# Two Helices on an ABM Domain: Learning an Interface One Edit at a Time

Target, an ABM domain-containing protein from an Acidobacteriota bacterium: MEPDAYLTHENLEPMRLPDLKEIFKNYDRFDIGAIGEFDVSVIVDQYAGAEASHALYPHWRGGYYYAARPKGRPDAPLSLLYVSRWSNAEHAAEFAAIYAKALSKRYERLQDAPEDGKQAPIAALQTLTGKREWLTEEGPIVIDAQGDTVVITESFDQQVAERVEAEVFGAAAAK

Starting binder, a 65-residue minibinder: SKEEIIKKFMKRFERLYNRFIKKIEEIRENGGGSEKEIKNEVKAFLQLFFKILFLFILFLLLQEQ

Computed backbone of the complex, before any changes:
């Protein structure tokens, strides 16, 4: 059991997968795959419209998803990791904001974490830099945009999500 | 091109679907499997499938525009 060192795709830069074996020792891999430029264009179009999609998708520079299921909890929601790289930090932050705004369409219950209300409403933001967290009926959501990279986790345990972020951002920085 | 995009999506879908069917067959061969075990596999497939299929459905709608 080992993650692929590289995801093969026809029109994208190779993206080195971080070594997540130890972090995911209590999970079973369900699927792993590349996220292509077309996938990004559709996602952005769906949530933000064709104009935003056309402005943003040409700046995508690679991405992948990793889907896993926690061992011992076969009825748990599927845990998802999405990683994307962009031409610069501004485009990464724009994508992160679009994904964050879409969360209300994906979950029945969505609550900002922390709840103190000091962060700006996500609906008002054009960009999202840094880490934002939510709680849902399917567990925690993290969106974190650092530099040219966006990391998104859905339904991983909090500690696992933090370790995944550290490993992914460490691998991205080694570029 | 649209044809290359559809082909890539269909290849991804076929891979996921075939693996799902194989898993269901394995569960049934191992003593019929529990109804709960089958439901869990369907749930996992649908969660990933709808996130990928959601993209495919939007793509089809864009072709109609």
């Amino acid at each position: 059991m080992e993650p692929d060192a590289y995801l093969t795709h026809e029109n994208l830069e190779p993206m080195r997968l971080p070594d997540l074996k130890e972090i995911f020792k209590n999970y079973d891999r369900f699927d792993i795959g590349a996220i292509g430029e077309f996938d990004v264009s559709v996602i952005v179009d769906q949530y933000a419209g064709a104009e935003a999609s056309h402005a943003l998708y040409p700046h995508w520079r690679g991405g992948y998803y990793y889907a896993a299921r926690p061992k011992g909890r076969p009825d748990a929601p599927l845990s998802l990791l999405y990683v994307s790289r962009w031409s610069n930090a501004e485009h990464a932050a724009e994508f992160a904001a679009i994904y964050a705004k879409a969360l209300s369409k994906r979950y029945e219950r969505l609550q900002d974490a922390p709840e103190d209300g000091k962060q700006a409403p996500i609906a008002a933001l054009q960009t999202l830099t840094g880490k934002r967290e939510w709680l849902t009926e399917e567990g925690p959501i993290v969106i974190d945009a650092q530099g040219d990279t966006v990391v998104i986790t859905e339904s991983f345990d909090q500690q696992v999500a933090e370790r995944v972020e550290a490993e992914v951002f460490g691998a991205a920085a080694a570029k | 091109s649209k044809e290359e995009i559809i082909k890539k999506f269909m290849k991804r879908f076929e891979r996921l679907y075939n693996r799902f069917i194989k898993k269901i067959e394995e569960i049934r061969e191992n003593g019929g499997g529990s109804e709960k075990e089958i439901k869990n596999e369907v749930k996992a497939f649908l969660q990933l499938f709808f996130k990928i299929l959601f993209l495919f459905i939007l793509f089809l709608l864009l072709q109609e525009q």

The target site mixes greasy and charged surface. Strand residues F30, I35, Y65, L80 and Y82 offer mostly hydrophobic packing, as do F95, I98 and Y99 on a helix. Around them sit charges: D31, R69, R106 and E154. The binder lays two helices across this surface. In helix 1, R19 pairs with target D31; in helix 2, L48 packs among F30, D31, Y65 and L78.

No binding was measured here: the structures and the effects of the edits alike are computed by a structure prediction model. Each candidate is compared with the baseline, the best design so far, and replaces it only if its predicted affinity is higher.

## 1. K8F and L48F

Q: Can two phenylalanines improve the helices? Binder K8, in helix 1, has no steady target contact. L48, in helix 2, packs on target F30, D31, Y65 and L78.

A: Predicted affinity is lower, so the baseline stays. The model gives no reliable placement for either new side chain. Phenylalanine is bulkier than leucine and may fit poorly at 48, but the pair doesn't show which edit matters.

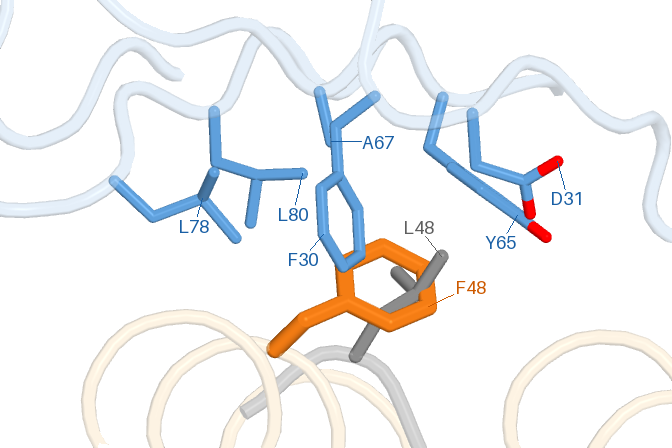
L48F, with the old side chain in gray, the new one in orange and target residues F30, D31, Y65, A67, L78 and L80 in blue. Here and below, any dashes link polar atoms that lie close in one sampled model; a bond that most other predictions lack is treated as absent in the text.

## 2. E41Y and K51M

Q: What if two charged residues of helix 2 become uncharged? E41 forms a salt bridge with target R69. K51 forms one with E154 and packs on L80 and R106, though its charge sits near R106's like charge.

A: Predicted affinity decreases sharply. The new contacts can't be read with confidence, but neither tyrosine nor methionine can replace a salt bridge, which probably contributes. The two effects can't be separated.

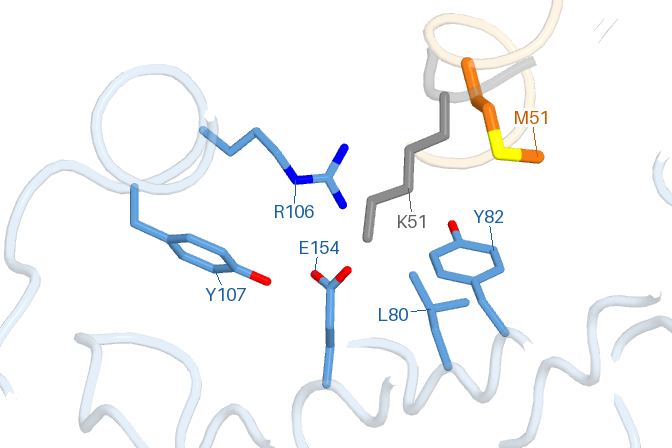
K51M laid onto the earlier design's pose, with target residues L80, Y82, R106, Y107 and E154.

## 3. S1G

Q: Does the first residue matter? S1 lies in a loop at the start of the binder, with no steady target contact.

A: Predicted affinity is about unchanged, and the baseline stays. G1 makes no steady contact either, although the modelled pose shifts. A position away from the interface would be expected to have little effect.

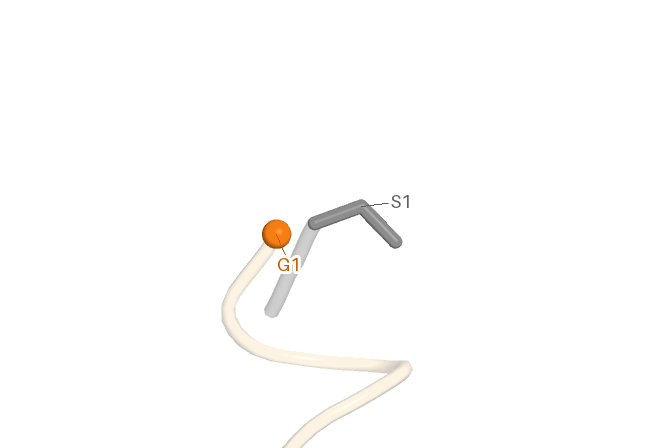
S1G, with the old binder laid onto the new pose; no target residue is close enough to be drawn.

## 4. A44E and L62R

Q: Can helix 2 take two larger, charged side chains? A44 packs on target F30 and R69, while L62 has no steady target contact.

A: Predicted affinity is much lower, with no dependable pose for E44 or R62. Glutamate could in principle attract R69, yet it is far larger than alanine, and crowding may outweigh that. L62R may also contribute.

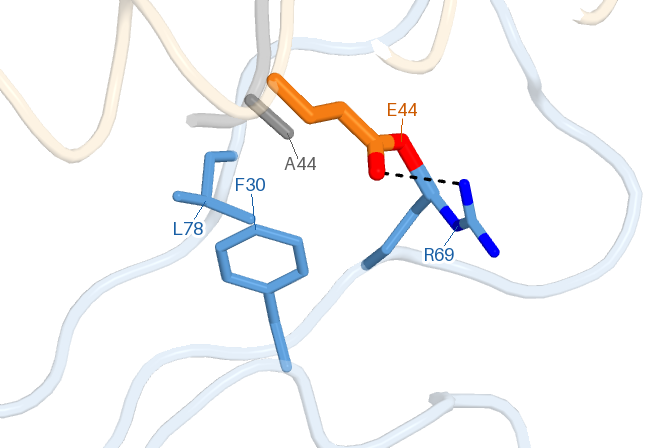
A44E, with target residues F30, R69 and L78.

## 5. R12H

Q: Is a salt bridge the best use of position 12? R12, in helix 1, pairs with target D39.

A: Predicted affinity increases by a large margin, and R12H is carried forward. H12 gives up the salt bridge but packs on Y65 and hydrogen-bonds to it. The pose also shifts, and binder F9 now packs on I35. Histidine's aromatic, polar ring probably suits a tyrosine neighbour.

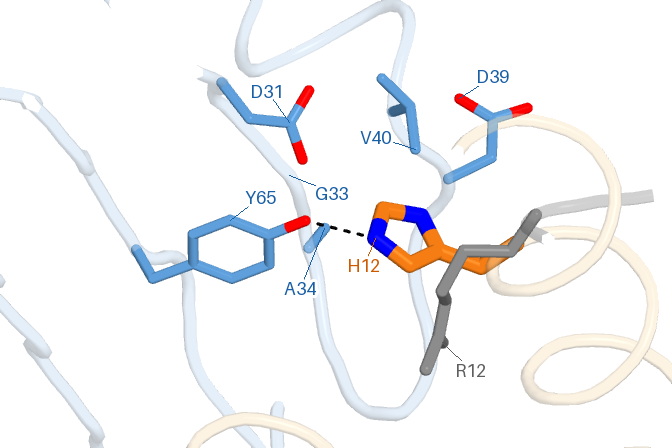
R12H, with target residues D31, G33, A34, D39, V40 and Y65.

## 6. L48V

Q: Would a smaller greasy residue serve at 48? In the new baseline, L48 packs on target F30, D31, Y65, A67 and L78.

A: Predicted affinity falls far below the baseline, and V48 has no clear modelled position. Valine is smaller than leucine and may fill the space less well.

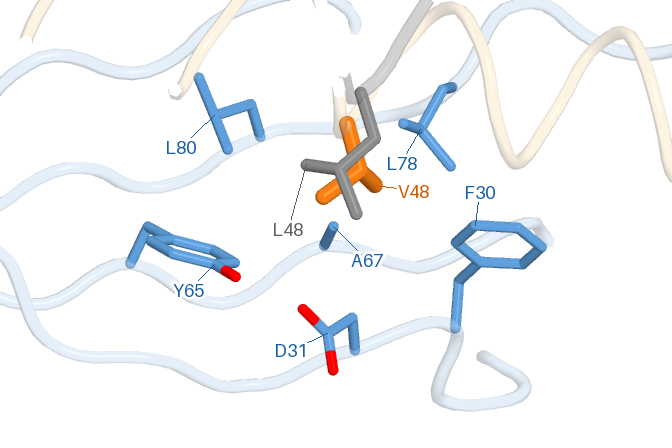
L48V laid onto the earlier design's pose, with target residues F30, D31, Y65, A67, L78 and L80.

## 7. Q47L

Q: Could position 47 be purely greasy? The side chain of Q47, in helix 2, hydrogen-bonds to the backbone of target L78 and also packs on L78.

A: Much lower predicted affinity is the result, again without a trustworthy pose. Leucine is close to glutamine in size but can't form that side-chain hydrogen bond, a likely part of the loss.

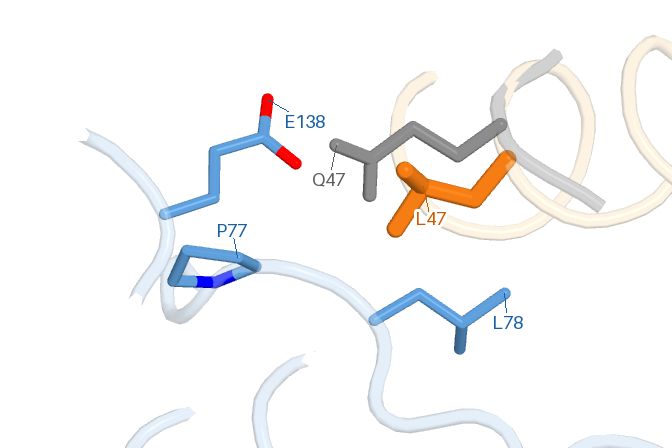
Q47L laid onto the earlier design's pose, with target residues P77, L78 and E138.

## 8. A44R

Q: What does a long, positive side chain do at 44? A44 still packs on target F30 and R69.

A: Predicted affinity decreases greatly, and R44 can't be placed with confidence. Arginine would bring bulk and a like charge towards R69. Since A44E, paired with L62R, also did badly, size is the simpler explanation for both.

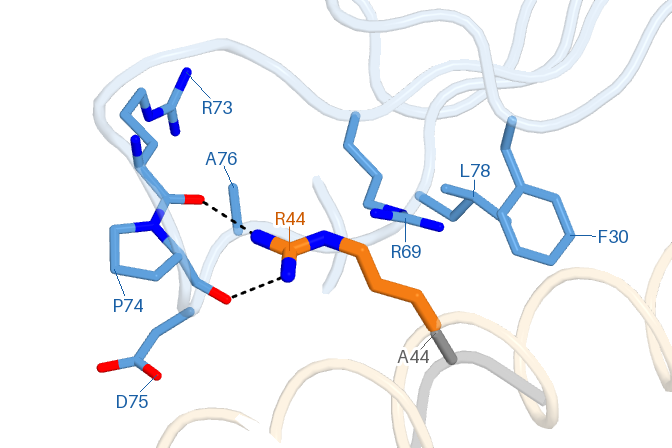
A44R, with target residues F30, R69, R73, P74, D75, A76 and L78.

## 9. E41D

Q: Is a negative charge at 41 enough, whatever its reach? E41 forms a salt bridge with target R69, and aspartate keeps the charge on a shorter side chain.

A: The model predicts a much lower affinity and no confident position for D41. Aspartate may be too short to keep the pairing with R69.

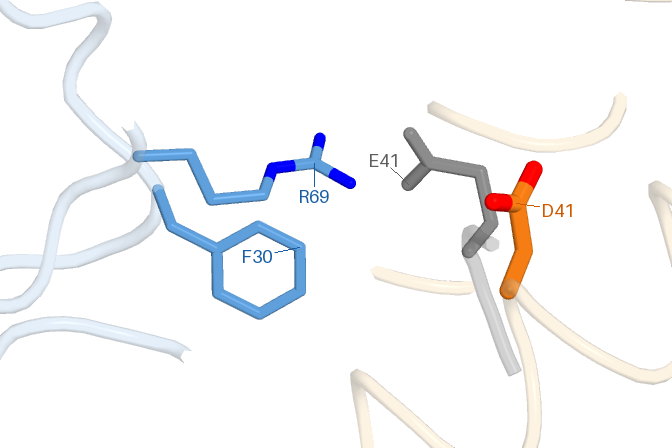
E41D laid onto the earlier design's pose, with target residues F30 and R69.

## 10. L16Q and K51Q

Q: Can glutamine stand in at one position on each helix? L16, in helix 1, only grazes target D31. K51 packs on L80 and pairs with E154, with R106's like charge nearby.

A: Predicted affinity is far lower, and neither glutamine has a reliable pose. Uncharged Q51 can't form the salt bridge with E154, which may explain part of the drop, but L16Q could share the blame.

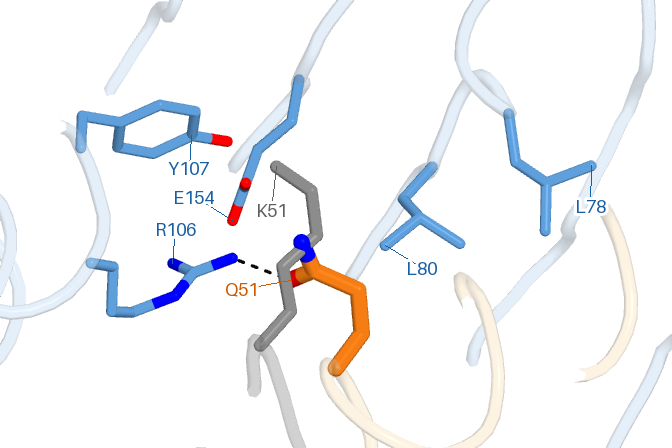
K51Q, with target residues L78, L80, R106, Y107 and E154.

## 11. F59L

Q: Does position 59 need an aromatic ring? F59, towards the end of helix 2, packs on target G36 and W86.

A: There is almost no change in predicted affinity, so the baseline stays. L59 packs on W60 instead. Both side chains are hydrophobic, which may be what counts here.

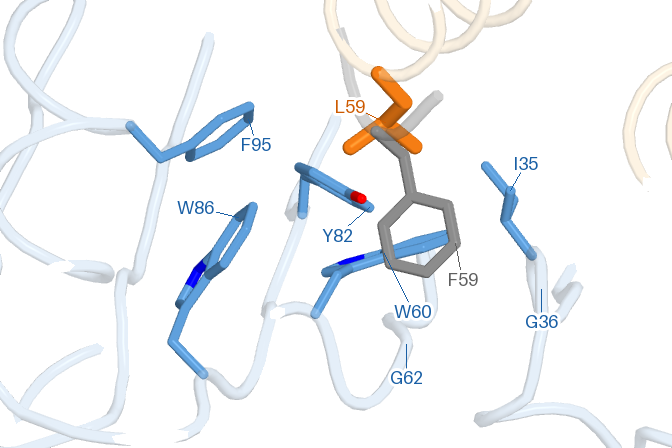
F59L, with target residues I35, G36, W60, G62, Y82, W86 and F95.

## 12. F59M

Q: And a long, flexible greasy chain at the same place? The baseline's F59 still packs on target G36 and W86.

A: Predicted affinity again stays about level. M59 packs on Y57, W60 and W86, another sign that different hydrophobic side chains can serve here.

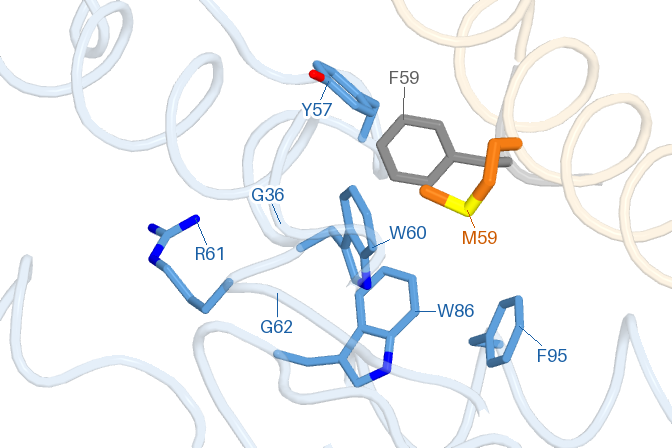
F59M, with target residues G36, Y57, W60, R61, G62, W86 and F95.

## 13. L55I

Q: Can rearranging the same atoms matter? L55, in helix 2, packs on target I35, Y82 and Y99. Isoleucine is equally greasy but branches closer to the backbone.

A: Predicted affinity is higher, and L55I joins R12H in the baseline. I55 keeps I35 and Y82 but loses Y99, while the pose shifts. The listed contacts don't explain the gain.

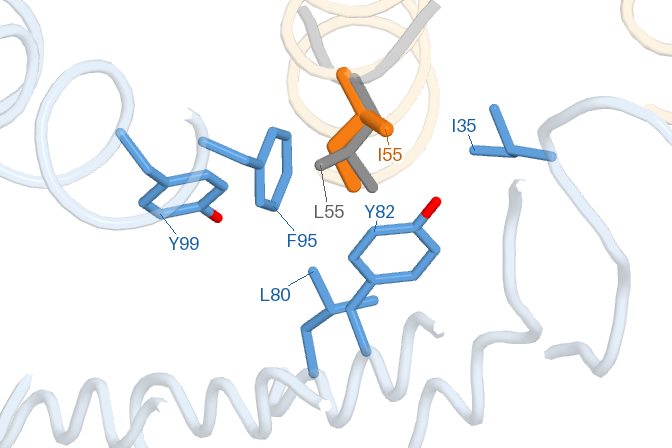
L55I, with target residues I35, L80, Y82, F95 and Y99.

## 14. L16I

Q: Does the same swap do anything in helix 1? L16 lies at the edge of the contact, just reaching target D31 and Y65.

A: Predicted affinity is essentially the same, and the baseline stays. I16 makes the same slight contacts, as might be expected from a side chain of equal size and polarity.

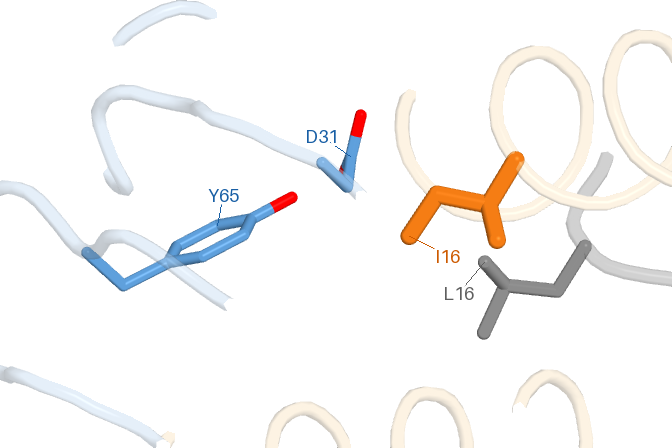
L16I, with target residues D31 and Y65.

## 15. F59L on the current baseline

Q: Does leucine at 59 behave differently now? F59 has more neighbours in this baseline: target I35, G36, G62, Y82 and W86.

A: Predicted affinity barely moves. L59 packs on W86 and F95, a shorter list, yet its greasy character is kept and seems to be sufficient.

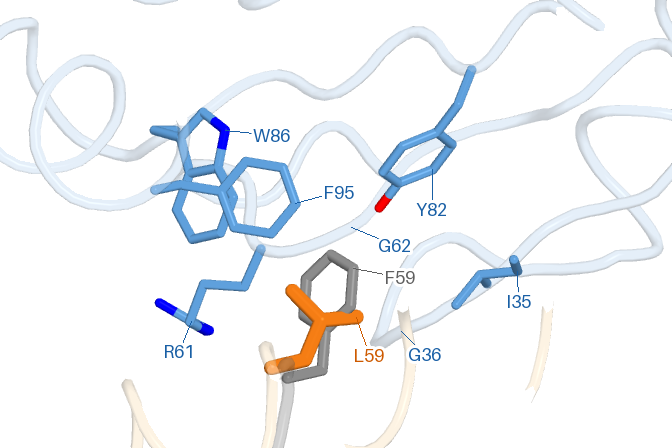
F59L, with target residues I35, G36, R61, G62, Y82, W86 and F95.

## 16. N40K and F45Y

Q: Can two positions early in helix 2 become more polar or charged? N40 packs on target P74 and D75, and F45 lightly touches F30.

A: Predicted affinity is much lower. K40 keeps P74 but not D75, and Y45 still only brushes F30. The pose shifts, and F59 loses I35 and Y82. These changes don't fully explain so large a drop, nor do they say which edit causes it.

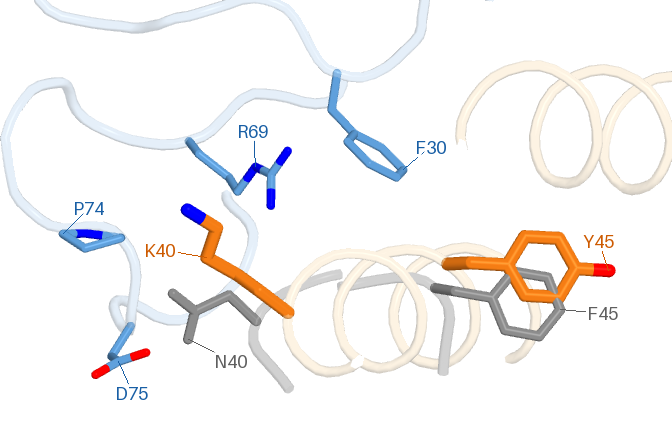
N40K and F45Y, with target residues F30, R69, P74 and D75.

## 17. N40Y and Q47K

Q: Would more reach at 40 and 47 help? N40 packs on target P74 and D75. Q47 packs on L78 and hydrogen-bonds to its backbone.

A: Predicted affinity drops a long way, despite several new contacts. Y40 keeps its packing and adds a hydrogen bond from its own backbone to R69. K47 keeps its L78 contacts and gains a salt bridge with E138 and a hydrogen bond to S155. A44 gains L78 but loses R69, K43 loses its hydrogen bond to D75's backbone, and L48 loses L78. Those losses may outweigh the gains, but the edits can't be judged separately.

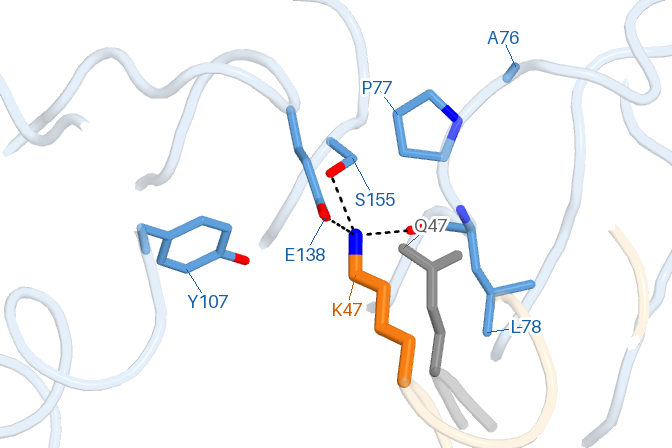
Q47K, with target residues A76, P77, L78, Y107, E138 and S155.

## 18. K51F

Q: What if K51 alone becomes a large aromatic? It packs on target L80 and pairs with E154, near R106's like charge.

A: Predicted affinity is lower. F51 packs on L80 and E154 but can't form the salt bridge, a likely cost. Nearby, N40's backbone gains a hydrogen bond to R69, A44 gains L78 and Q47 gains P77. Against that, A44 loses R69, L48 loses L78 and F59 loses Y82.

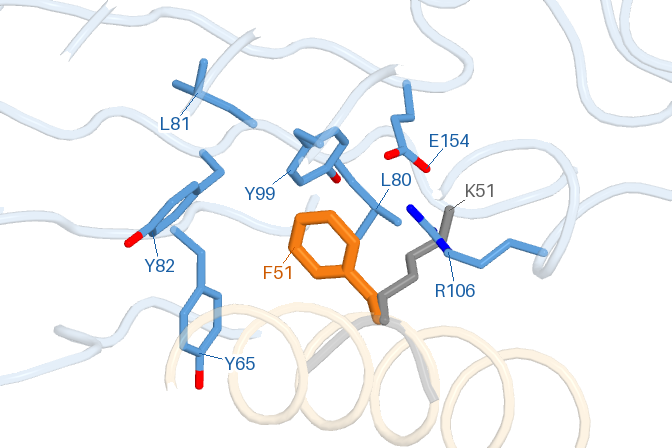
K51F, with target residues Y65, L80, L81, Y82, Y99, R106 and E154.

## 19. N40R and F56Y

Q: Can arginine at 40 work alongside tyrosine at 56? N40 packs on target P74 and D75, while F56, further along helix 2, barely reaches I35.

A: Predicted affinity increases, and both edits are carried forward. R40 keeps P74 but brings its charge near R69's like charge. Y56 now packs on I35, while F59 loses Y82. The I35 packing may help, but the contacts don't settle which edit brings the gain.

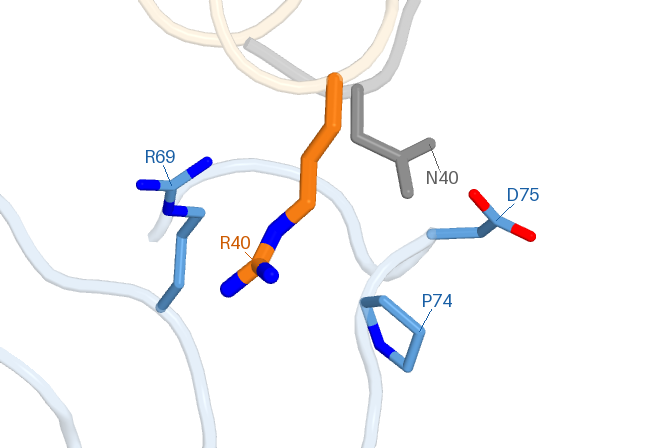
N40R, with target residues R69, P74 and D75.

## The best design

The last baseline is the overall best, carrying R12H, L55I, N40R and F56Y. Its predicted affinity is much higher than the starting design's, and its modelled interface is confident.

Final binder: SKEEIIKKFMKHFERLYNRFIKKIEEIRENGGGSEKEIKREVKAFLQLFFKILFIYILFLLLQEQ

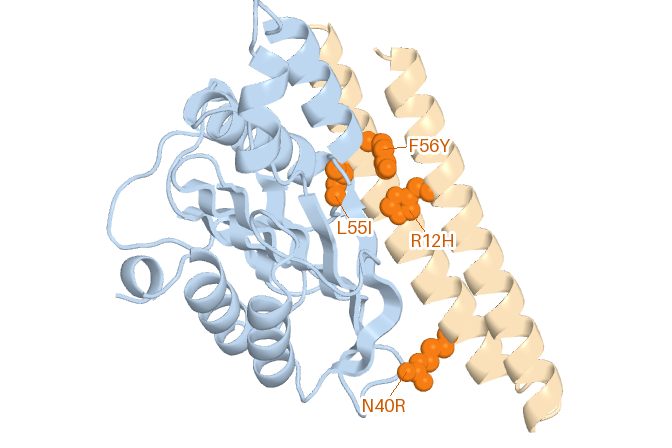
The whole final complex, with the target in pale blue, the binder in pale orange and the side chains that differ from the start as orange spheres.

## What this target wants from a binder

The predictions favor a helix 2 that combines exact polar contacts with greasy packing. Position 41 wants glutamate to pair with target R69: aspartate alone does badly, as does tyrosine in a pair. Position 51 favors lysine, which pairs with E154. Phenylalanine alone lowers predicted affinity, and the pairs containing methionine or glutamine fare worse still.

Size matters between them. Position 44 favors small alanine beside F30 and R69; arginine fails alone and glutamate in a pair. Position 48 favors leucine: valine is much worse alone, and phenylalanine is worse in a pair. At 47, glutamine holds L78's backbone, and greasy leucine is a poor substitute. Lysine keeps that contact, but was tried only alongside N40Y, in a candidate that does badly.

Further along, the surface around I35, W86 and F95 wants hydrophobic side chains. Position 59 accepts phenylalanine, leucine or methionine, while 55 favors isoleucine over leucine. In helix 1, histidine at 12 suits Y65 better than the original arginine, and R19, never varied, holds D31 and the backbone of F30.

Position 40 remains unsettled. Arginine appears in a better pair, lysine and tyrosine in much worse ones, and none was tried alone. The main things to avoid are bulk at 44, a resized side chain at 48, and the loss of the charged or hydrogen-bonding groups at 41, 47 and 51.